Student: What surface does this 68-residue minibinder cover? Its target is a GH18 domain-containing protein from Oppiidae.

Target: MGVPFYGHTFKLQDKNKHGIGAPIAGEGKTPHGEGDNAWYSEMCDLVKNKGWAKEDPDQGHDPISYHDLTWVGYDDPYAAFDKSTWVKQNGYGGIIVWEITQDDFQPKCCSKSYPMLRAINHGLYGTGSGPETYGCEHK

Starting binder: GRYEPFLAQNDRGIYLLRLDENEYAYLIRPPDSPYSTPSPIITRDEAIAHVKRLRMRVNPAGKDLGLQ

Co-folded model of the target and the binder:
Amino acid sequence: MGVPFYGHTFKLQDKNKHGIGAPIAGEGKTPHGEGDNAWYSEMCDLVKNKGWAKEDPDQGHDPISYHDLTWVGYDDPYAAFDKSTWVKQNGYGGIIVWEITQDDFQPKCCSKSYPMLRAINHGLYGTGSGPETYGCEHK
Amino acid sequence: GRYEPFLAQNDRGIYLLRLDENEYAYLIRPPDSPYSTPSPIITRDEAIAHVKRLRMRVNPAGKDLGLQ
């Protein structure tokens, strides 16, 4: 099972139409440059500190964030935990990540470093604590 | 650019991370792959034992491990 530590960015046609299936005008922008990939460490900072909205229509399975015309679909620690729990329960051969430096390792927005890796560890092995304790996007 | 925060590594593609004072993990990344498989979180003493057993080279970031 793969867990990417990045999300795909899109430019909305209308900043007020940001639900599933909203019209898309092209690639979005990321804080580290142009392109379609935003790092998890960037997304948690944007949500926590820069006023970006966050929605999770599948309750931790497919989080999205948006601001103005930029829309991003990505995994957060809750999604990583859910994927890792599913791998454990179904007897798969483990989790493959890419790319570790895209985690909030400094950290910039979380109270605990490496929240994505911690969530994977908790789901696979039951060790540590769950994503609600990492202090990433609020509290 | 990206910075890779590895404390130690070896020629077999094993890389050591520090999450917190007594929380470490290693990644297994084959030399021709951008993909990694994470270990369980281990203690500092376990991390030091792995550095020795796996003959890992200590990077500047890992000098606080006290290994030469």

Tutor: It covers the target's strand from Ile95 to Trp98, helical residues including Ile100, Leu117, Arg118, Asn121 and Tyr125, and loops bearing Phe105 and Tyr114. Much of that surface is nonpolar. Every structure and outcome here is a computed view of the interface, not a laboratory measurement.

Student: In the binder, Tyr35 rests on target Ile96 and Trp98, while His50, in a helix, has no lasting contact. What's your best estimate for Tyr35Leu with His50Thr: stronger, weaker or preserved binding?

Tutor: Stronger, by this prediction, so the mutant becomes the working design. Leu35 keeps the same nonpolar partners, and binder Pro38 gains contact with target Val97. Neither mutation can take the credit alone.

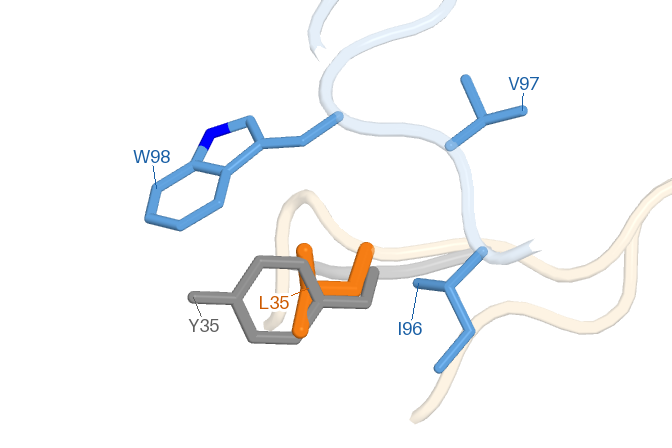
Tyr35Leu beside target Ile96, Val97 and Trp98, with the old side chain gray, the new one orange and target residues blue. The close-ups each come from a single predicted structure, whose polar contacts are dashed; the text goes by what most predictions agree on, which may be fewer bonds.

Student: Leu17, on the binder's second strand, lies against target Ile100 and Tyr114; Pro30 has no steady partner. Does Leu17Ile with Pro30Asp improve binding, or is it a liability?

Tutor: It greatly improves predicted binding, and both mutations carry forward. Ile17 keeps those partners, and binder Phe6 gains target Thr101. Isoleucine branches near the backbone and favors strands, which may help, though Asp30 could also contribute.

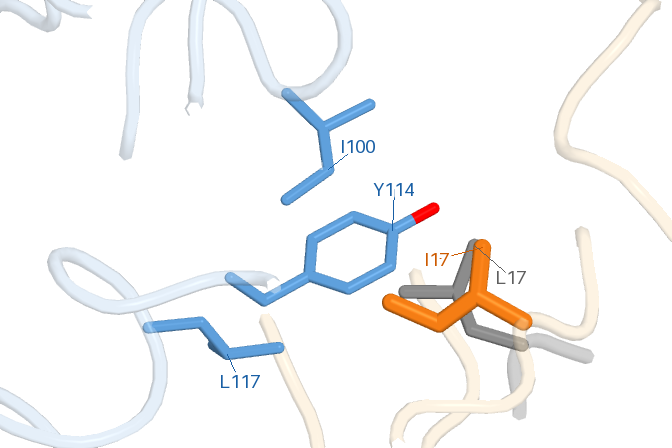
Leu17Ile with target Ile100, Tyr114 and Leu117.

Student: Ile17Trp changes that position again, and Ile41Asn replaces a loop residue that touches target Asn121 and hydrogen-bonds to it through the backbone. Is this mutant predicted to bind more strongly?

Tutor: No, far more weakly, with no reliable placement on the target. Tryptophan may be too bulky, or asparagine may sacrifice nonpolar packing. The working design stands.

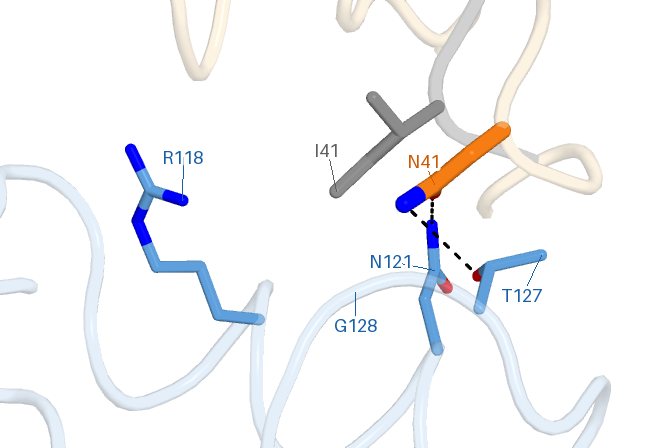
Ile41Asn near target Arg118 and Asn121.

Student: Binder Pro5 touches target Phe105, and Ser36 pairs backbone to backbone with target Val97. Should I worry about Pro5Phe with Ser36Met?

Tutor: Yes, binding is predicted to worsen sharply. Both keep their contacts, Phe5 adds target Thr101 and Met36 adds target Ile100, but binder Phe6 loses Thr101. The larger side chains may disturb existing packing, so added contact need not mean a better fit.

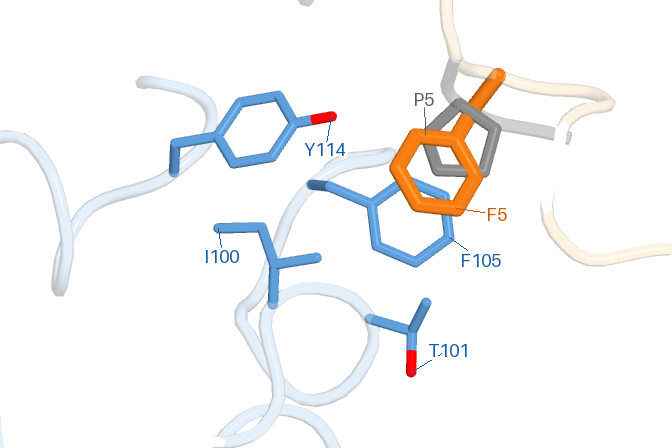
Pro5Phe near target Thr101 and Phe105.

Student: Binder Leu19 nestles against target Tyr114, Leu117 and Arg118, with a backbone hydrogen bond to Ser113. Leu35 meets target Ile96 and Trp98, and Thr37 grazes target Ile95 and Ile96. Do Leu19Arg, Leu35Tyr and Thr37Tyr leave binding intact?

Tutor: No, they severely impair predicted binding, and no dependable complex emerges. One plausible cause is Arg19, which would put positive charge in a nonpolar spot beside target Arg118.

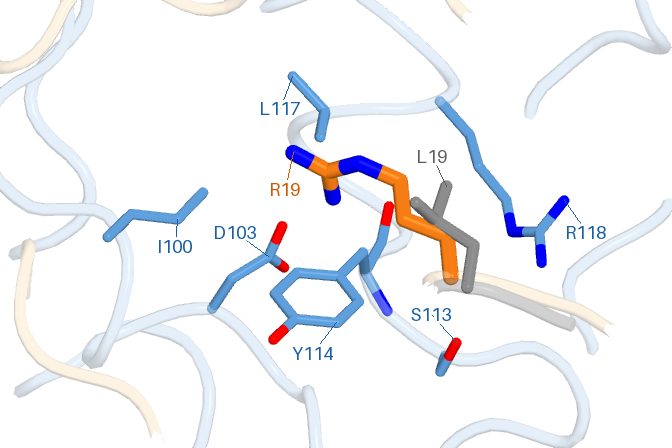
Leu19Arg laid onto the earlier design's pose, near target Tyr114, Leu117 and Arg118.

Student: Are Pro5Val, Ser36Lys and Thr37Ser likely to make the binder stickier? They alter the proline on target Phe105 and the strand running along target Ile95 to Val97.

Tutor: No, it's predicted to be much less sticky, with its position uncertain. Losing proline's rigidity or threonine's strand preference might matter, as might crowding by lysine.

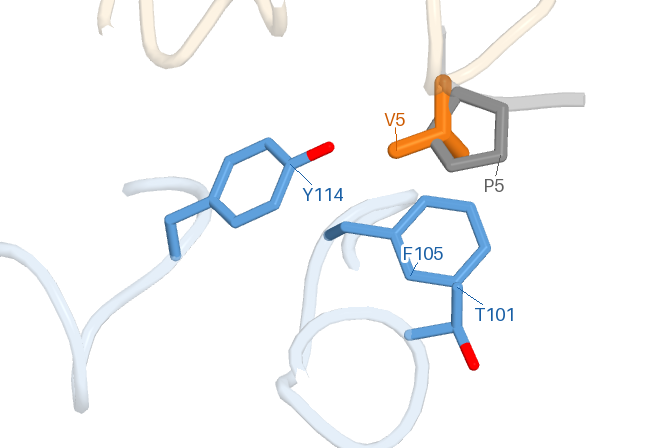
Pro5Val laid onto the earlier design's pose, near target Thr101, Phe105 and Tyr114.

Student: Binder Arg18 brushes target Ser113 and Tyr114, and Ala25 brushes target Leu117, one of Leu19's partners. Are Arg18Pro, Leu19Lys and Ala25Ser an improvement or a liability?

Tutor: A large predicted liability, with no trustworthy pose to inspect. Proline lacks the backbone NH used in strand pairing, and lysine again puts charge at position 19; either could be responsible.

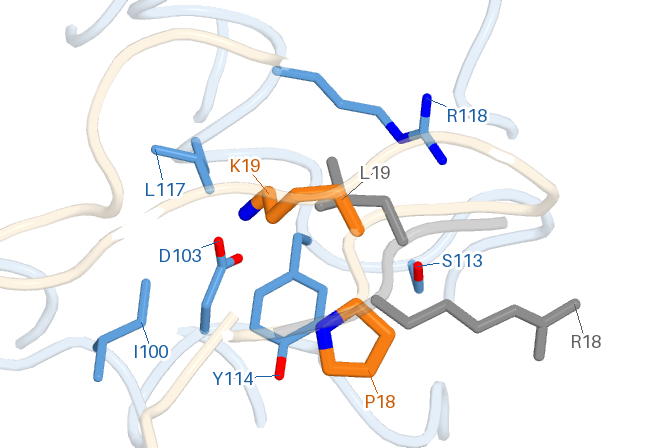
Leu19Lys and Arg18Pro laid onto the earlier design's pose, near target Ser113, Tyr114 and Arg118.

Student: Ile17Tyr and Ala25Met enlarge the residue on target Ile100 and Tyr114 and the one skimming target Leu117. Is stronger binding predicted?

Tutor: No, far weaker binding is expected, and the binder finds no convincing placement. As with tryptophan, an aromatic ring at 17 may overfill the space, perhaps compounded by methionine on the next strand.

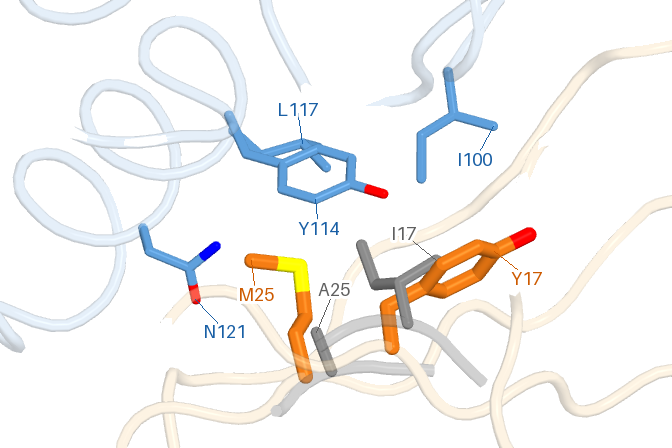
Ile17Tyr and Ala25Met with target Ile100, Tyr114 and Leu117.

Student: Should I worry about Arg2Phe, Leu19Ile and Ile41Val? Arg2 has no regular partner, Leu19 sits among target Tyr114, Leu117 and Arg118, and Ile41 meets target Asn121.

Tutor: Yes, predicted binding falls steeply, leaving no reliable contacts to explain it. Positions 19 and 41 stay nonpolar, so exact shape may matter there, although Phe2 can't be excluded.

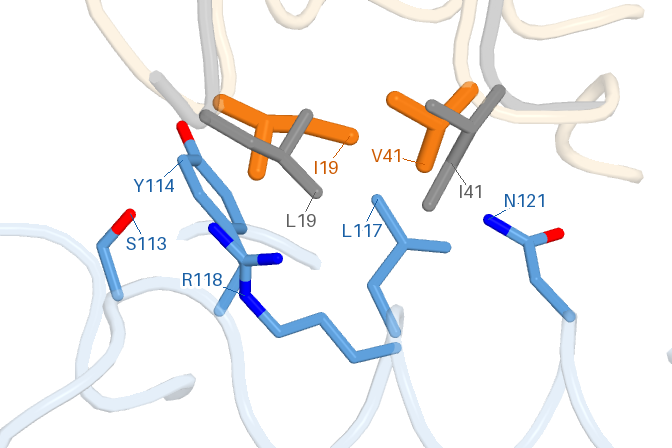
Leu19Ile and Ile41Val with target Tyr114, Leu117, Arg118 and Asn121.

Student: In the binder's loops, Ser33 just reaches target Trp98 and Pro40 lies on target Tyr125. Does Ser33Met with Pro40Leu leave binding intact?

Tutor: No, it impairs modelled binding. Met33 settles on Trp98, Leu40 keeps Tyr125, and binder Arg29 forms a salt bridge with target Glu99. However, Phe6 loses target Thr101 and Ile17 loses target Ile100, suggesting a shift that costs more than it gains.

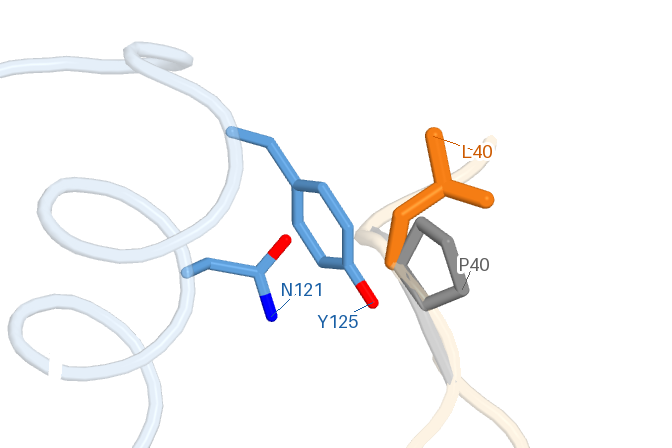
Pro40Leu with target Asn121 and Tyr125.

Student: Binder Pro38 contacts target Val97 and Leu117, Pro40 has target Tyr125, and Arg18 skims target Ser113 and Tyr114. Would Arg18Trp, Pro38Ser and Pro40Lys make it stickier?

Tutor: No, far less sticky by prediction, and the binding arrangement is unresolved. Exchanging two prolines for polar residues may loosen this segment and remove nonpolar packing; the tryptophan's part is unknown.

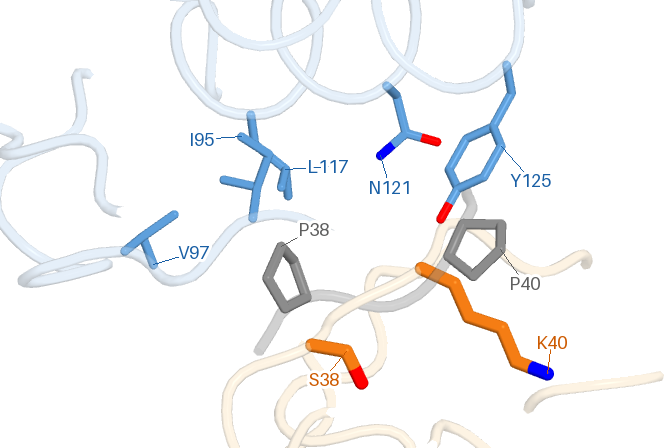
Pro38Ser and Pro40Lys laid onto the earlier design's pose, near target Val97, Leu117 and Tyr125.

Student: Binder Glu23 forms a salt bridge with target Arg118, and Leu35 covers target Ile96 and Trp98. What's your estimate for Glu23Phe with Leu35Ala?

Tutor: Binding is preserved, by this prediction, and the working design stays. Phe23 has no lasting contact and Ala35 only grazes the target, while Phe6 loses target Thr101 and Leu19 loses target Leu117. Other binder residues may compensate: Asp20 now pairs with Arg118, and Ser33 leans on Trp98.

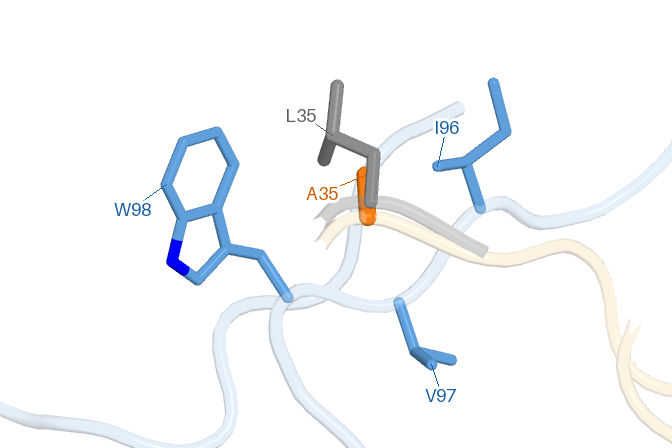
Leu35Ala with target Ile96, Val97 and Trp98.

Student: Binder Pro34 rests on target Trp98 and Glu99, and Ser39's backbone hydrogen-bonds to target Asn121. Is Pro34Ala with Ser39Thr an improvement or a liability?

Tutor: A large liability in the prediction. Ala34 keeps only Glu99, though Thr39 retains the hydrogen bond and binder Arg29 gains a salt bridge to Glu99. A looser loop or threonine's extra methyl might be the cost.

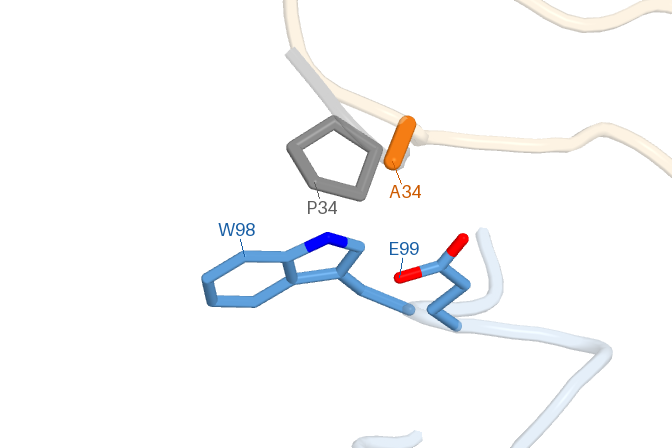
Pro34Ala with target Trp98 and Glu99.

Student: Arg2Pro, Tyr3Asp and Gly62Phe all replace loop residues without steady target contacts. Is that mutant predicted to bind more strongly?

Tutor: Yes, it's expected to, and all three join the working design. Asp3 lightly touches target Phe105 and binder Pro5 gains target Thr101, while Pro2 and Phe62 find no consistent partner. The N-terminal loop may sit better, but the contacts explain little.

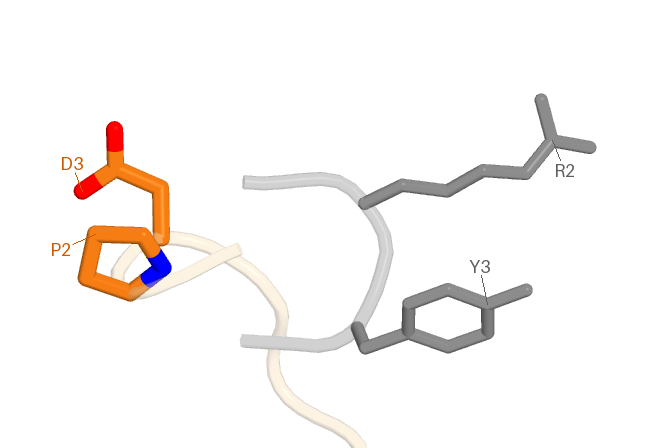
Tyr3Asp and Arg2Pro, with the old binder laid onto the new pose.

Student: Should I worry about Pro34His with Pro38Gln? They replace the proline on target Trp98 and Glu99 and the one on target Val97 and Leu117.

Tutor: No, predicted binding is about the same, so the working design holds. Gln38 touches target Leu117 and Ile120, hydrogen-bonds to Leu117's backbone, and uses its own backbone to bond with target Tyr125. That may offset the losses: His34 lacks target Trp98, Ile17 loses target Ile100, and Ile41 loses a contact with target Arg118.

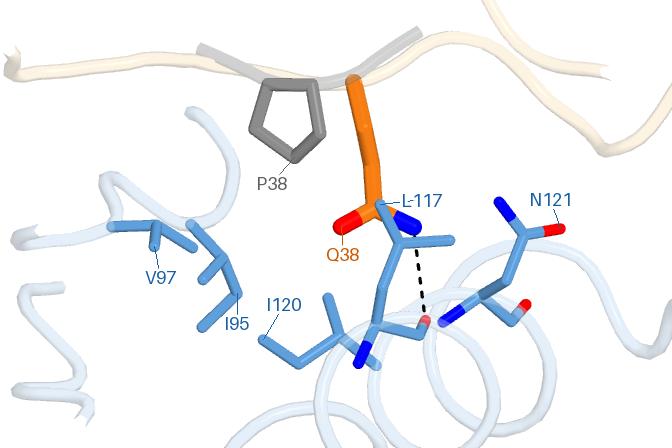
Pro38Gln with target Val97, Leu117 and Ile120.

Student: Does Ile17Met with Pro34Phe leave binding intact, given that Ile17 meets target Ile100 and Tyr114, and Pro34 meets target Trp98 and Glu99?

Tutor: No, it impairs predicted binding. Met17 keeps both partners, but Phe34 loses Trp98 and Ile41 loses target Arg118. New backbone hydrogen bonds, from Pro5 to target Tyr114 and Leu19 to Arg118, don't rescue it. The histidine mutant tolerates those same losses, so methionine's flexibility or the absence of Gln38 may make the difference.

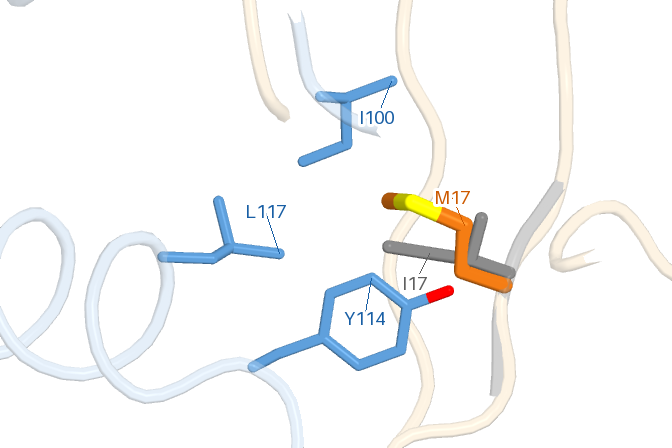
Ile17Met with target Ile100, Tyr114 and Leu117.

Student: Are Leu35Tyr, Lys63Arg and Gln68Asn likely to make it stickier? Of the old residues, only Leu35 has steady partners, target Ile96 and Trp98.

Tutor: No, predicted binding is essentially unchanged, and the mutations aren't kept. Tyr35 takes the same partners, while Arg63 and Asn68 have none. Position 35 seems to accept either residue, which cautions against crediting leucine for the earlier gain.

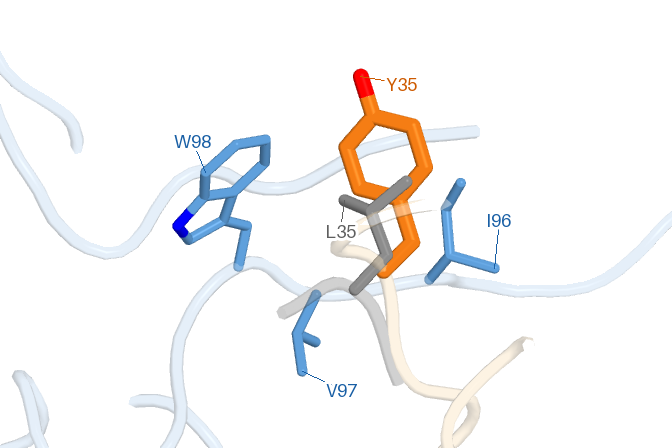
Leu35Tyr with target Ile96, Val97 and Trp98.

Student: Which design comes out best overall?

Tutor: The one carrying Arg2Pro, Tyr3Asp, Leu17Ile, Pro30Asp, Tyr35Leu, His50Thr and Gly62Phe. It's predicted to bind far better than the start, with a confidently modelled interface.

Its sequence: GPDEPFLAQNDRGIYLIRLDENEYAYLIRDPDSPLSTPSPIITRDEAIATVKRLRMRVNPAFKDLGLQ

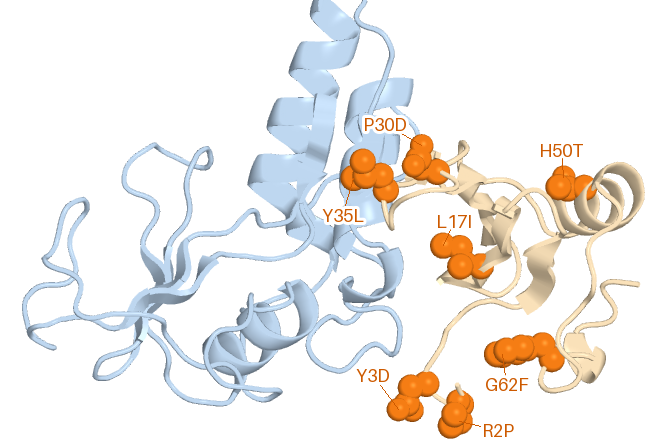
The whole final complex, with the target pale blue, the binder pale orange and side chains that differ from the start as orange spheres.

Student: So what does this target want from a binder?

Tutor: The predictions favor closely fitted nonpolar side chains: Ile17 and Leu19 around target Tyr114, Phe6 and Leu27 on target Ile100, and Pro5 on target Thr101 and Phe105. They also favor backbone hydrogen bonds from small Ser36 to target Val97 and from Ser39 and Ile41 to target Asn121, with prolines at 34, 38 and 40 supplying compact packing. Position 35 and the Glu23 salt bridge look more negotiable, and His34 with Gln38 is tolerated as a pair.

They disfavor mutants with aromatics or methionine at 17, positive charge or altered branching at 19, long side chains at 36, or replacements at 5, 40 and 41. Each of those changes comes alongside others, so the warnings about individual positions remain inferences.